The starting design is an 86-residue minibinder that lays two helices and a loop against its target, a DUF3859 domain-containing protein from Pseudomonadota.

Target sequence: MFLPEDDQIYLAQKSLRYTLREEAAGQDIRRGIEFPEFEVPANLARKVNGQPVPGGQVRLLVLIPPGYAKVRLDSWYVSPGLFHLDGREVDRANGQQVLFGENWQFWSRHLTDGEWRADIDGLATYLQYIHSGLRAA

Starting binder sequence: MTAAERRELRRKLRRLGRNIRFLREKRRYYRELRQAARTGDGERVARLRQAARDEGYMPLAPQDLEASLRDHAQLRARYLERIRAA

This is the structural model for those sequences.
């Protein structure tokens, strides 16, 4: 288990379904946590058979860097991809990355060093940051 | 429960307490910002926004801040229950 104990207790407290992922990345190990049933706010749409369908759930992936939670979390990834209700691409979420053998829409969002408080912030705050970022898209 | 386990739980409670205080301070900031905006005090709004950037608060919308506070309170209650059950 590569998550801090506070995160493990938080996940159990919320009864969140999640999957821990690992893969080789050169000489390093890439690690992530996937949430298969992450809620999408109504301002965003998945595409179902080419048509925007507001809301619903997506798979959410957050990469867990070495040294977390002293090192901040950064960005997130979703599958299937999310778009504006009219089908337009979301700014700074128009790219794709292959992670853990799968294709993910990359949401490029960055906290500054001062916005992350080491050993205080964690999944309990970062998932809410993701919710806030999705609502503001 | 062992003495080591009790010390670990008390350490977690102190960390949660710091998290809760931080989130409450941020909630107070949002209330002040809303008040300043409601009264049309644009200069105060600008000052409050700059202070938040300078202090490095994670950008959470007010509703998500409230959700985080509820989550932390629930987690704290769980830790307290574990101490009491020992």
């Amino acid at each position: 288990m590569f998550l801090p104990e506070d995160d493990q207790i938080y996940l159990a407290q919320k009864s969140l379904r999640y999957t821990l992922r690992e893969e080789a990345a050169g000489q390093d190990i890439r690690r992530g946590i996937e949430f298969p049933e992450f809620e999408v706010p109504a301002n965003l749409a998945r595409k179902v058979n080419g048509q925007p369908v507001p809301g619903g759930q997506v798979r959410l992936l957050v990469l867990i860097p070495p040294g977390y939670a002293k090192v901040r979390l950064d960005s997130w990834y979703v599958s299937p991809g999310l778009f504006h209700l009219d089908g337009r691409e979301v700014d700074r979420a128009n790219g794709q990355q292959v992670l853990f053998g799968e294709n993910w829409q990359f949401w490029s969002r960055h906290l500054t060093d001062g916005e992350w408080r080491a050993d205080i912030d964690g999944l309990a705050t970062y998932l809410q940051y993701i919710h806030s970022g999705l609502r503001a898209a | 429960m062992t003495a080591a386990e009790r010390r670990e739980l008390r350490r977690k409670l102190r960390r949660l307490g710091r998290n809760i205080r931080f989130l409450r301070e941020k909630r107070r900031y949002y209330r002040e910002l809303r008040q300043a905006a409601r009264t049309g005090d644009g200069e105060r709004v600008a000052r409050l926004r700059q202070a938040a950037r300078d202090e490095g608060y994670m950008p959470l919308a007010p509703q998500d801040l409230e959700a985080s506070l509820r989550d932390h309170a629930q987690l704290r209650a769980r830790y307290l229950e574990r101490i009491r059950a020992a």

Binder helix 1 runs past the target's acidic E5 and D6 and its loop around I120. The binder's loop sets M58 among target L111, W116, D121, T125 and Y129, while helix 3 stretches from target R135 to I9. All structures and binding outcomes here are computed predictions, not measurements. Each variant is compared with the reference, the best design so far, and residues belong to the binder unless marked as the target's.

What happens when the loop takes P59F and L60Q together?

Prediction: The pair is expected to hurt greatly. In the reference, P59 rests on target E115 and Y129, and L60 on target Q128 and Y129. The variant cannot be placed reliably. Losing either proline's rigidity or leucine's nonpolar surface could be responsible.

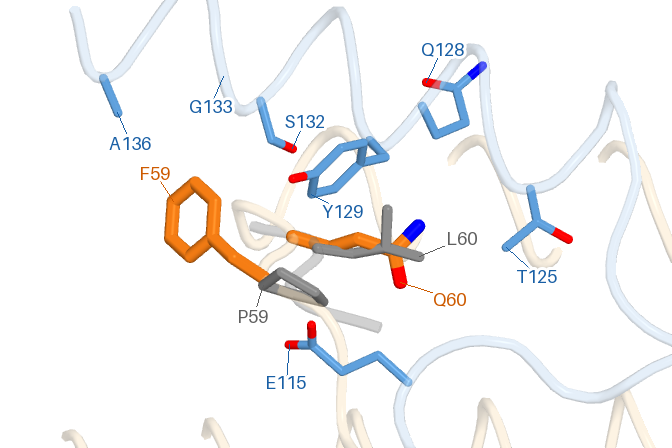
P59F and L60Q near target E115, Q128 and Y129, with old side chains gray, new ones orange and target residues blue. Dashes in these pictures mark polar contacts in a single prediction; the text goes by what most predictions agree on, which may be fewer bonds.

How does D64G, in helix 3, fare?

Prediction: It is computed to be strongly unfavorable. D64 hydrogen-bonds to target S132 and forms a salt bridge with target R135. Glycine has no side chain to do either, which may be why no dependable binding arrangement emerges.

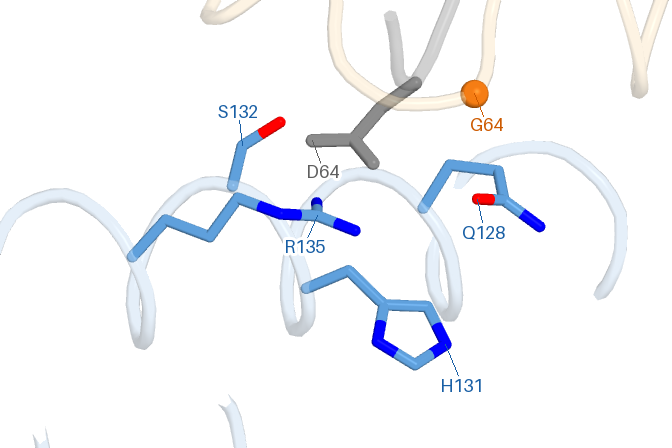
D64G beside target Q128, H131, S132 and R135.

What does R18W do in helix 1?

Prediction: Essentially no change is expected. R18 has no lasting contact with the target, and tryptophan only grazes target R117 and I120. A large ring probably adds little unless it is buried.

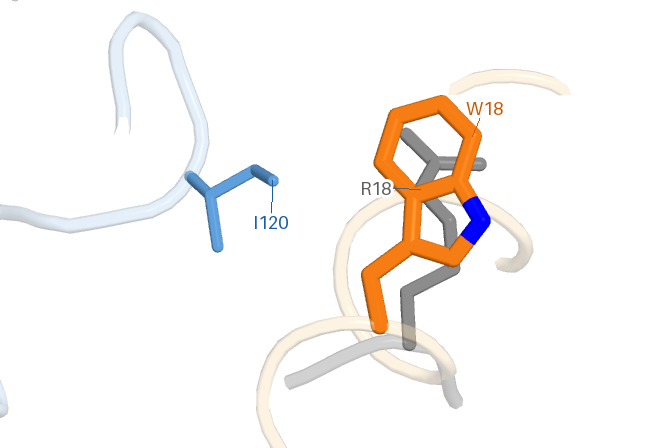
R18W near target I120.

Does it matter if helix 1 swaps one positive residue for another, as in K12R?

Prediction: The computed effect is neutral. K12 pairs with target E5, while arginine reaches both E5 and D6, and R15 gains a hydrogen bond to the target's D119 backbone. These extra contacts bring no evident advantage, so lysine stays.

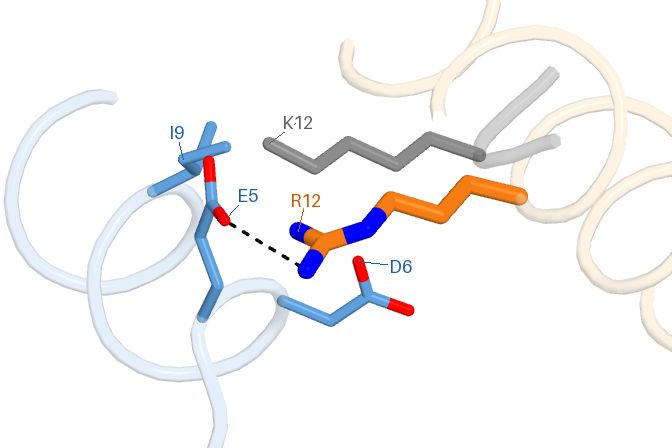
K12R with target E5, D6 and I9.

What follows from P59T alone?

Prediction: A large predicted loss follows. Proline's packing against target E115 and Y129 gives way to an uncertain placement of the binder. Proline restricts the backbone, so it may hold the loop in a shape that fits.

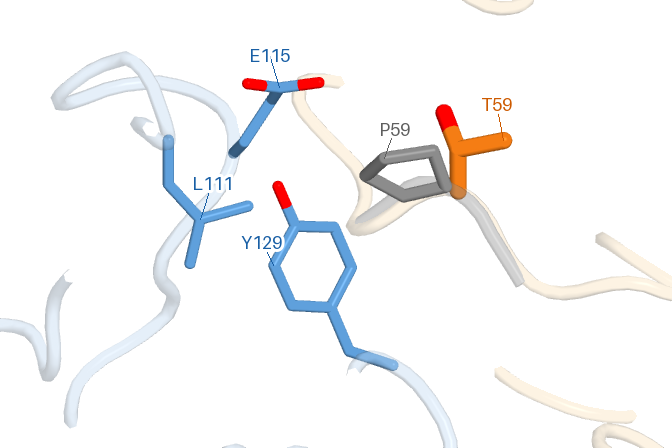
P59T near target L111, E115 and Y129.

How does Q63D, early in helix 3, compare?

Prediction: Modelled binding stays about level. Q63 lies against target R135, but aspartate makes no stable contact despite its complementary charge. Next door, D64 trades its salt bridge with target R135 for a hydrogen bond to target H131. The mutation is not kept.

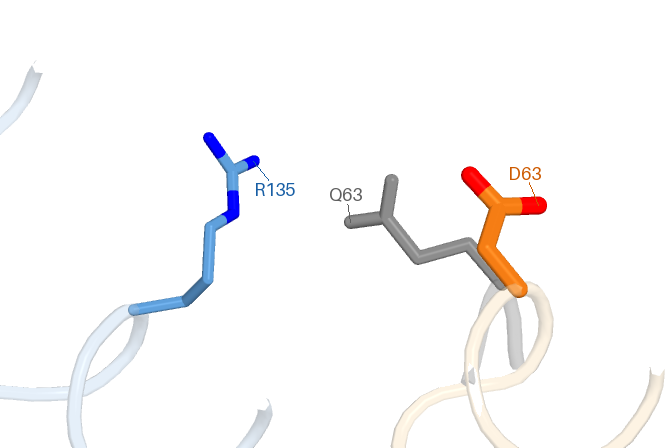
Q63D beside target R135.

What if K12D in helix 1 is combined with L75F in helix 3?

Prediction: The predicted effect is strongly negative. K12 pairs with target E5 and L75 packs against target I9 and Q13, whereas the variant has no trustworthy pose. Aspartate may repel E5, or phenylalanine may crowd its site; the two cannot be separated here.

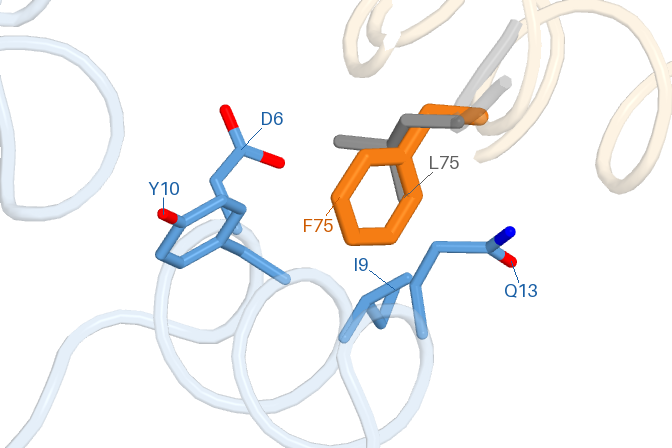
L75F among target D6, I9, Y10 and Q13.

What comes of R78Y, toward the end of helix 3?

Prediction: It is expected to help greatly. Arginine leans on target Q13, while tyrosine settles on target I9, a nonpolar side chain that plausibly suits an aromatic ring. Hydrogen bonds shift elsewhere too, with R15 and Y57 gaining them and N19 and D71 losing them, so the benefit may not be wholly local. This variant becomes the reference.

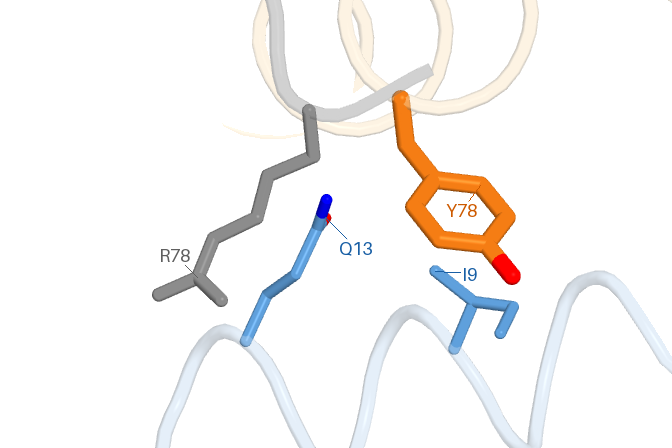
R78Y with target I9 and Q13.

With Y78 in place, how does the loop respond to P59E?

Prediction: The mutation is computed to be unfavorable. Glutamate only brushes target E115, Y129 and S132, and Y57 loses its contacts with target R117 and D121. As with threonine, the missing proline ring is a likely cause, perhaps compounded by a negative charge near target E115.

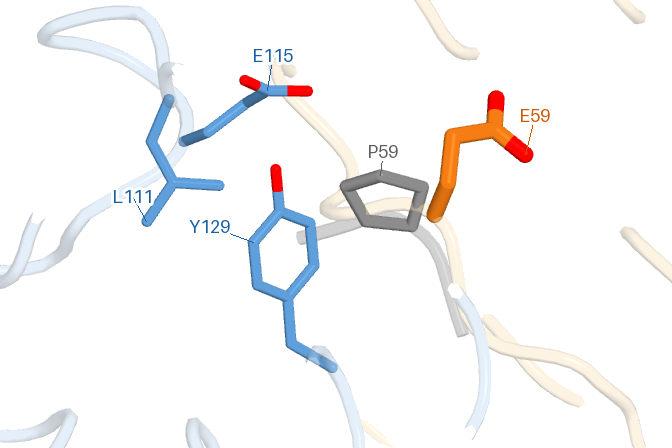
P59E near target L111, E115 and Y129.

What do K26R in helix 1 and L60I in the loop do together?

Prediction: They bring a predicted gain. Position 26 has no regular target contact with either residue. Isoleucine keeps leucine's packing on target Q128 and Y129 and adds T125, while N19 regains its bond to the target's I120 backbone and Y57 loses contacts. The loop mutation seems the likelier contributor, though it is not isolated. Both are carried forward.

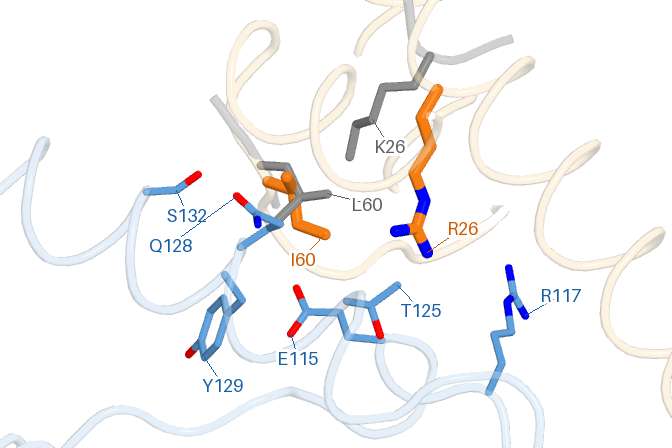
L60I and K26R, with target R117, T125, Q128 and Y129.

How does D64G behave in this reference?

Prediction: It is expected to hurt. The bonds to target S132 and R135 disappear, and glycine scarcely reaches target Q128. A67 now packs there in place of S68, and Q63 loses target R135. Nothing appears to replace aspartate's polar contacts.

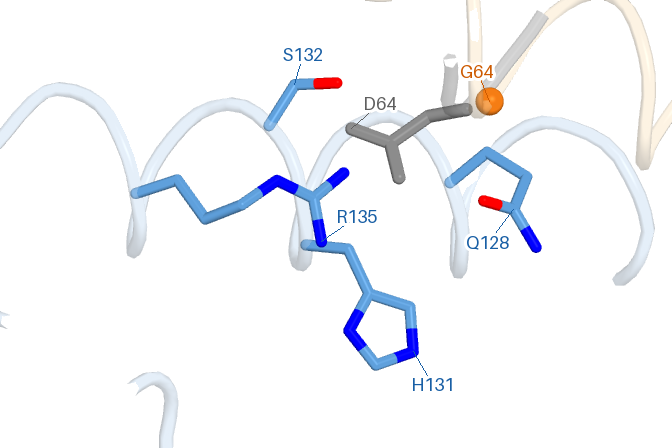
D64G with target Q128, H131, S132 and R135.

What is the result of E8R and N19E in helix 1, plus A61D in the loop?

Prediction: The combination is computed to be highly unfavorable. Position 8 gains a salt bridge with target E5, and position 19 swaps its bond to the target's I120 backbone for a salt bridge with target R117. D61 keeps alanine's backbone bond to target S132 and adds packing. These contacts do not explain the loss, although I60 losing target T125 and S68 losing target A124 and Q128 may contribute.

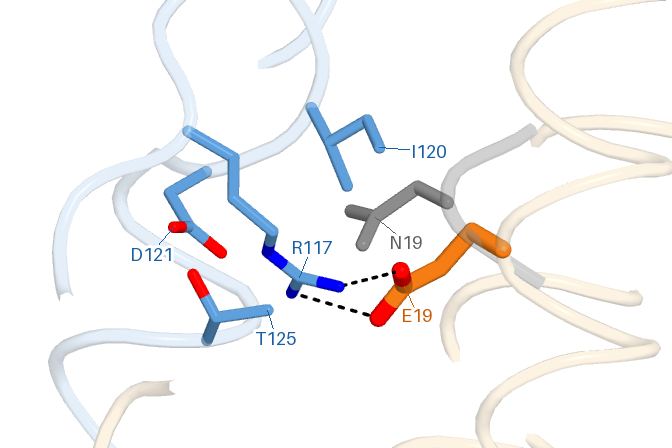
N19E among target R117, I120, D121 and T125.

What does an aromatic ring do in Q63F?

Prediction: The predicted loss is large. Phenylalanine lies against target R135 as glutamine does, and N19 loses its hydrogen bond to the target's I120 backbone. So small a change in contacts leaves the size of the effect unexplained.

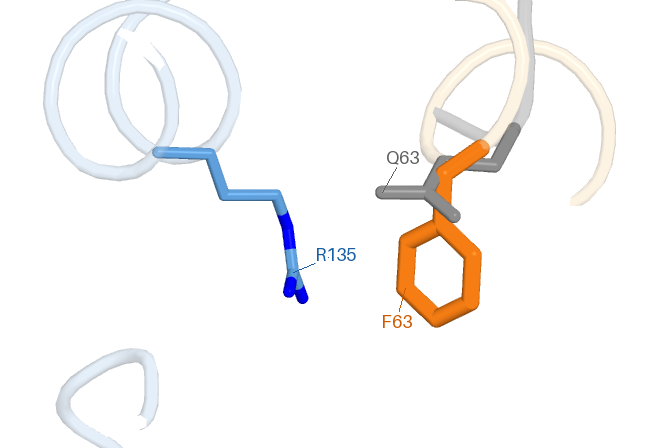
Q63F beside target R135.

How do M58P and I60L in the loop fare alongside S68Y in helix 3?

Prediction: They are expected to hurt badly. In the reference, M58 nestles among target residues including L111, W116 and Y129, I60 also touches Y129, and S68 bonds to the target's A124 backbone. The variant finds no convincing fit. Proline cannot match methionine's reach, but the return to leucine or tyrosine's bulk could also matter.

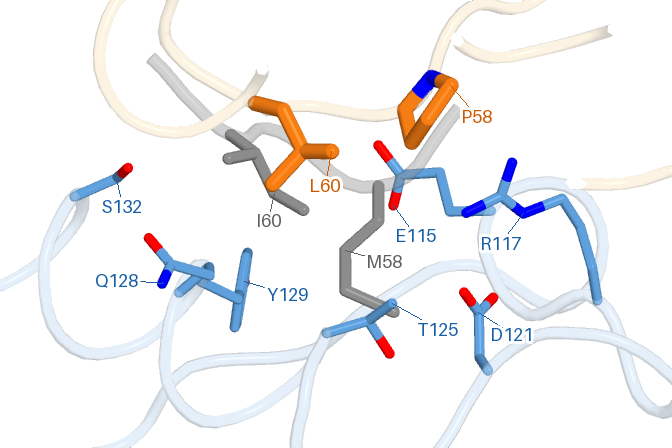
M58P and I60L near target D121, T125, Q128 and Y129.

What about a positive charge in helix 1, through N19K?

Prediction: Computed binding is much the same. Lysine gives up the backbone bond to target I120 but still packs there, touches target D119 and forms a salt bridge with target D6. The exchanges may cancel, and asparagine stays.

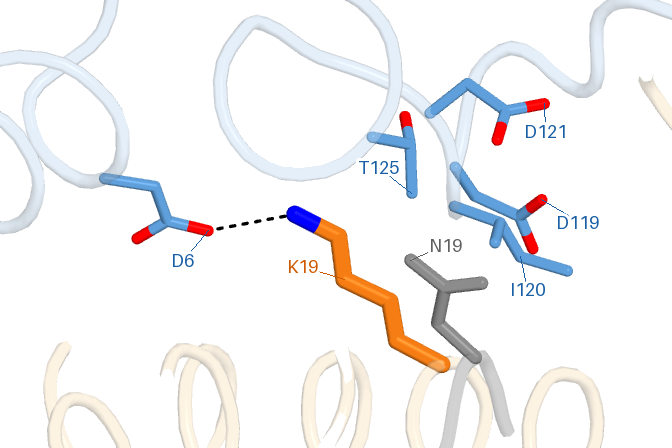
N19K with target D6, D119 and I120.

What happens at the end of helix 3 with Y79V and R82F?

Prediction: The predicted effect is sharply negative. Y79 hydrogen-bonds to target D6 and R82 pairs with target E5, while neither replacement keeps a stable contact. Nonpolar side chains probably have little to offer this acidic patch.

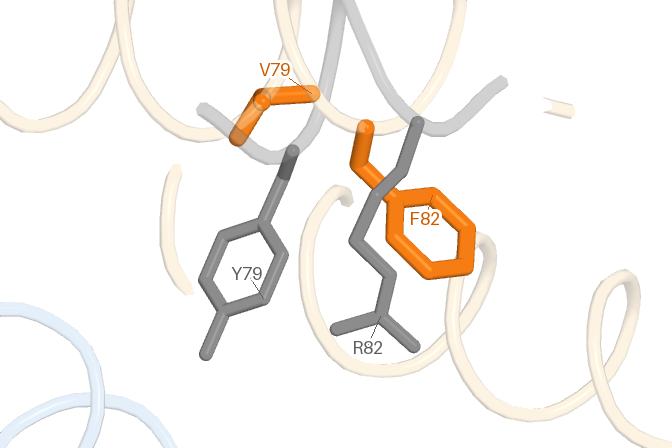
Y79V and R82F, with no target residue close enough to be drawn.

What do A61D, D64G and S68N do together, where the loop leads into helix 3?

Prediction: The set is computed to be favorable. G64 and N68 only skim the target, giving up their predecessors' hydrogen bonds. D61, however, keeps alanine's backbone bond and adds another hydrogen bond to target S132 and a salt bridge with target R135. It appears to take over D64's role, which would explain why glycine is tolerated here, though no mutation can be credited alone. All three join the reference.

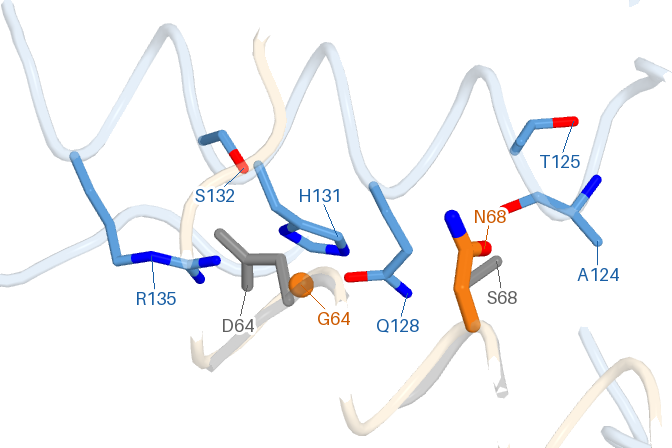
D64G and S68N near target A124, Q128, S132 and R135.

How do the neighboring mutations Q63W and G64Q compare?

Prediction: A large loss is predicted. Tryptophan drops glutamine's contact with target R135. Q64 reaches beyond glycine to pack on target Q128 and hydrogen-bond to target H131, but A67 loses its packing on target Q128, and Q74 on target Q13. Added bulk at either position may shift the helix.

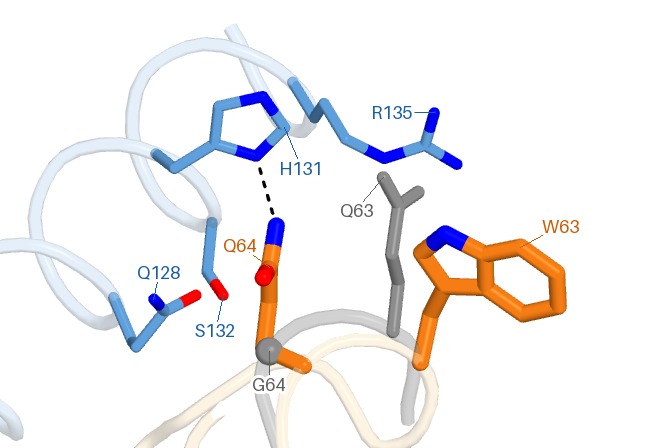
G64Q and Q63W with target Q128, H131, S132 and R135.

The best design overall carries K26R, L60I, A61D, D64G, S68N and R78Y. It is predicted to bind far better than the start, with a confidently modelled interface.

Final binder sequence: MTAAERRELRRKLRRLGRNIRFLRERRRYYRELRQAARTGDGERVARLRQAARDEGYMPIDPQGLEANLRDHAQLRAYYLERIRAA

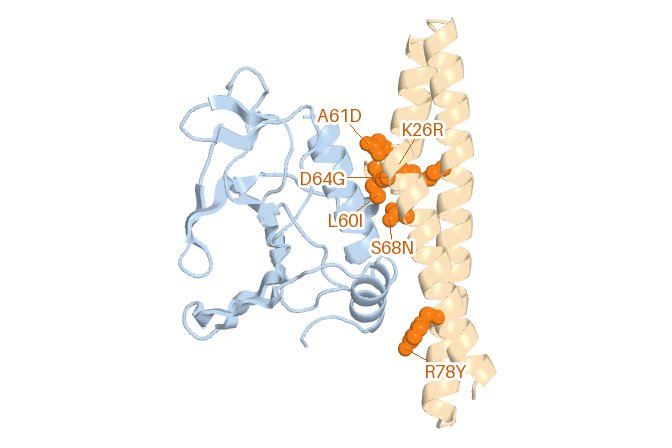
The final complex, with the target pale blue, the binder pale orange and side chains that differ from the start as orange spheres.

The predictions favor a nonpolar binder loop around target Y129, with a long methionine at 58, proline at 59 and isoleucine at 60. Beside it, they favor an aspartate that reaches target S132 and R135, from either position 64 or 61. Along helix 3, the preferred design covers target I9 with L75 and Y78, the latter being the clearest single predicted gain, and pairs D71 with target K14. The target's acidic E5 and D6 are met by positive or hydrogen-bonding side chains at 12, 79 and 82, while R15, N19 and F22 hold the target loop from R117 to I120.

The predictions argue against replacing P59, or removing the aspartate near target R135 without a substitute. They also disfavor an aromatic ring at 63. With less certainty, because the mutations come in groups, they discourage proline at 58, an acid at 12, and nonpolar residues at 79 and 82.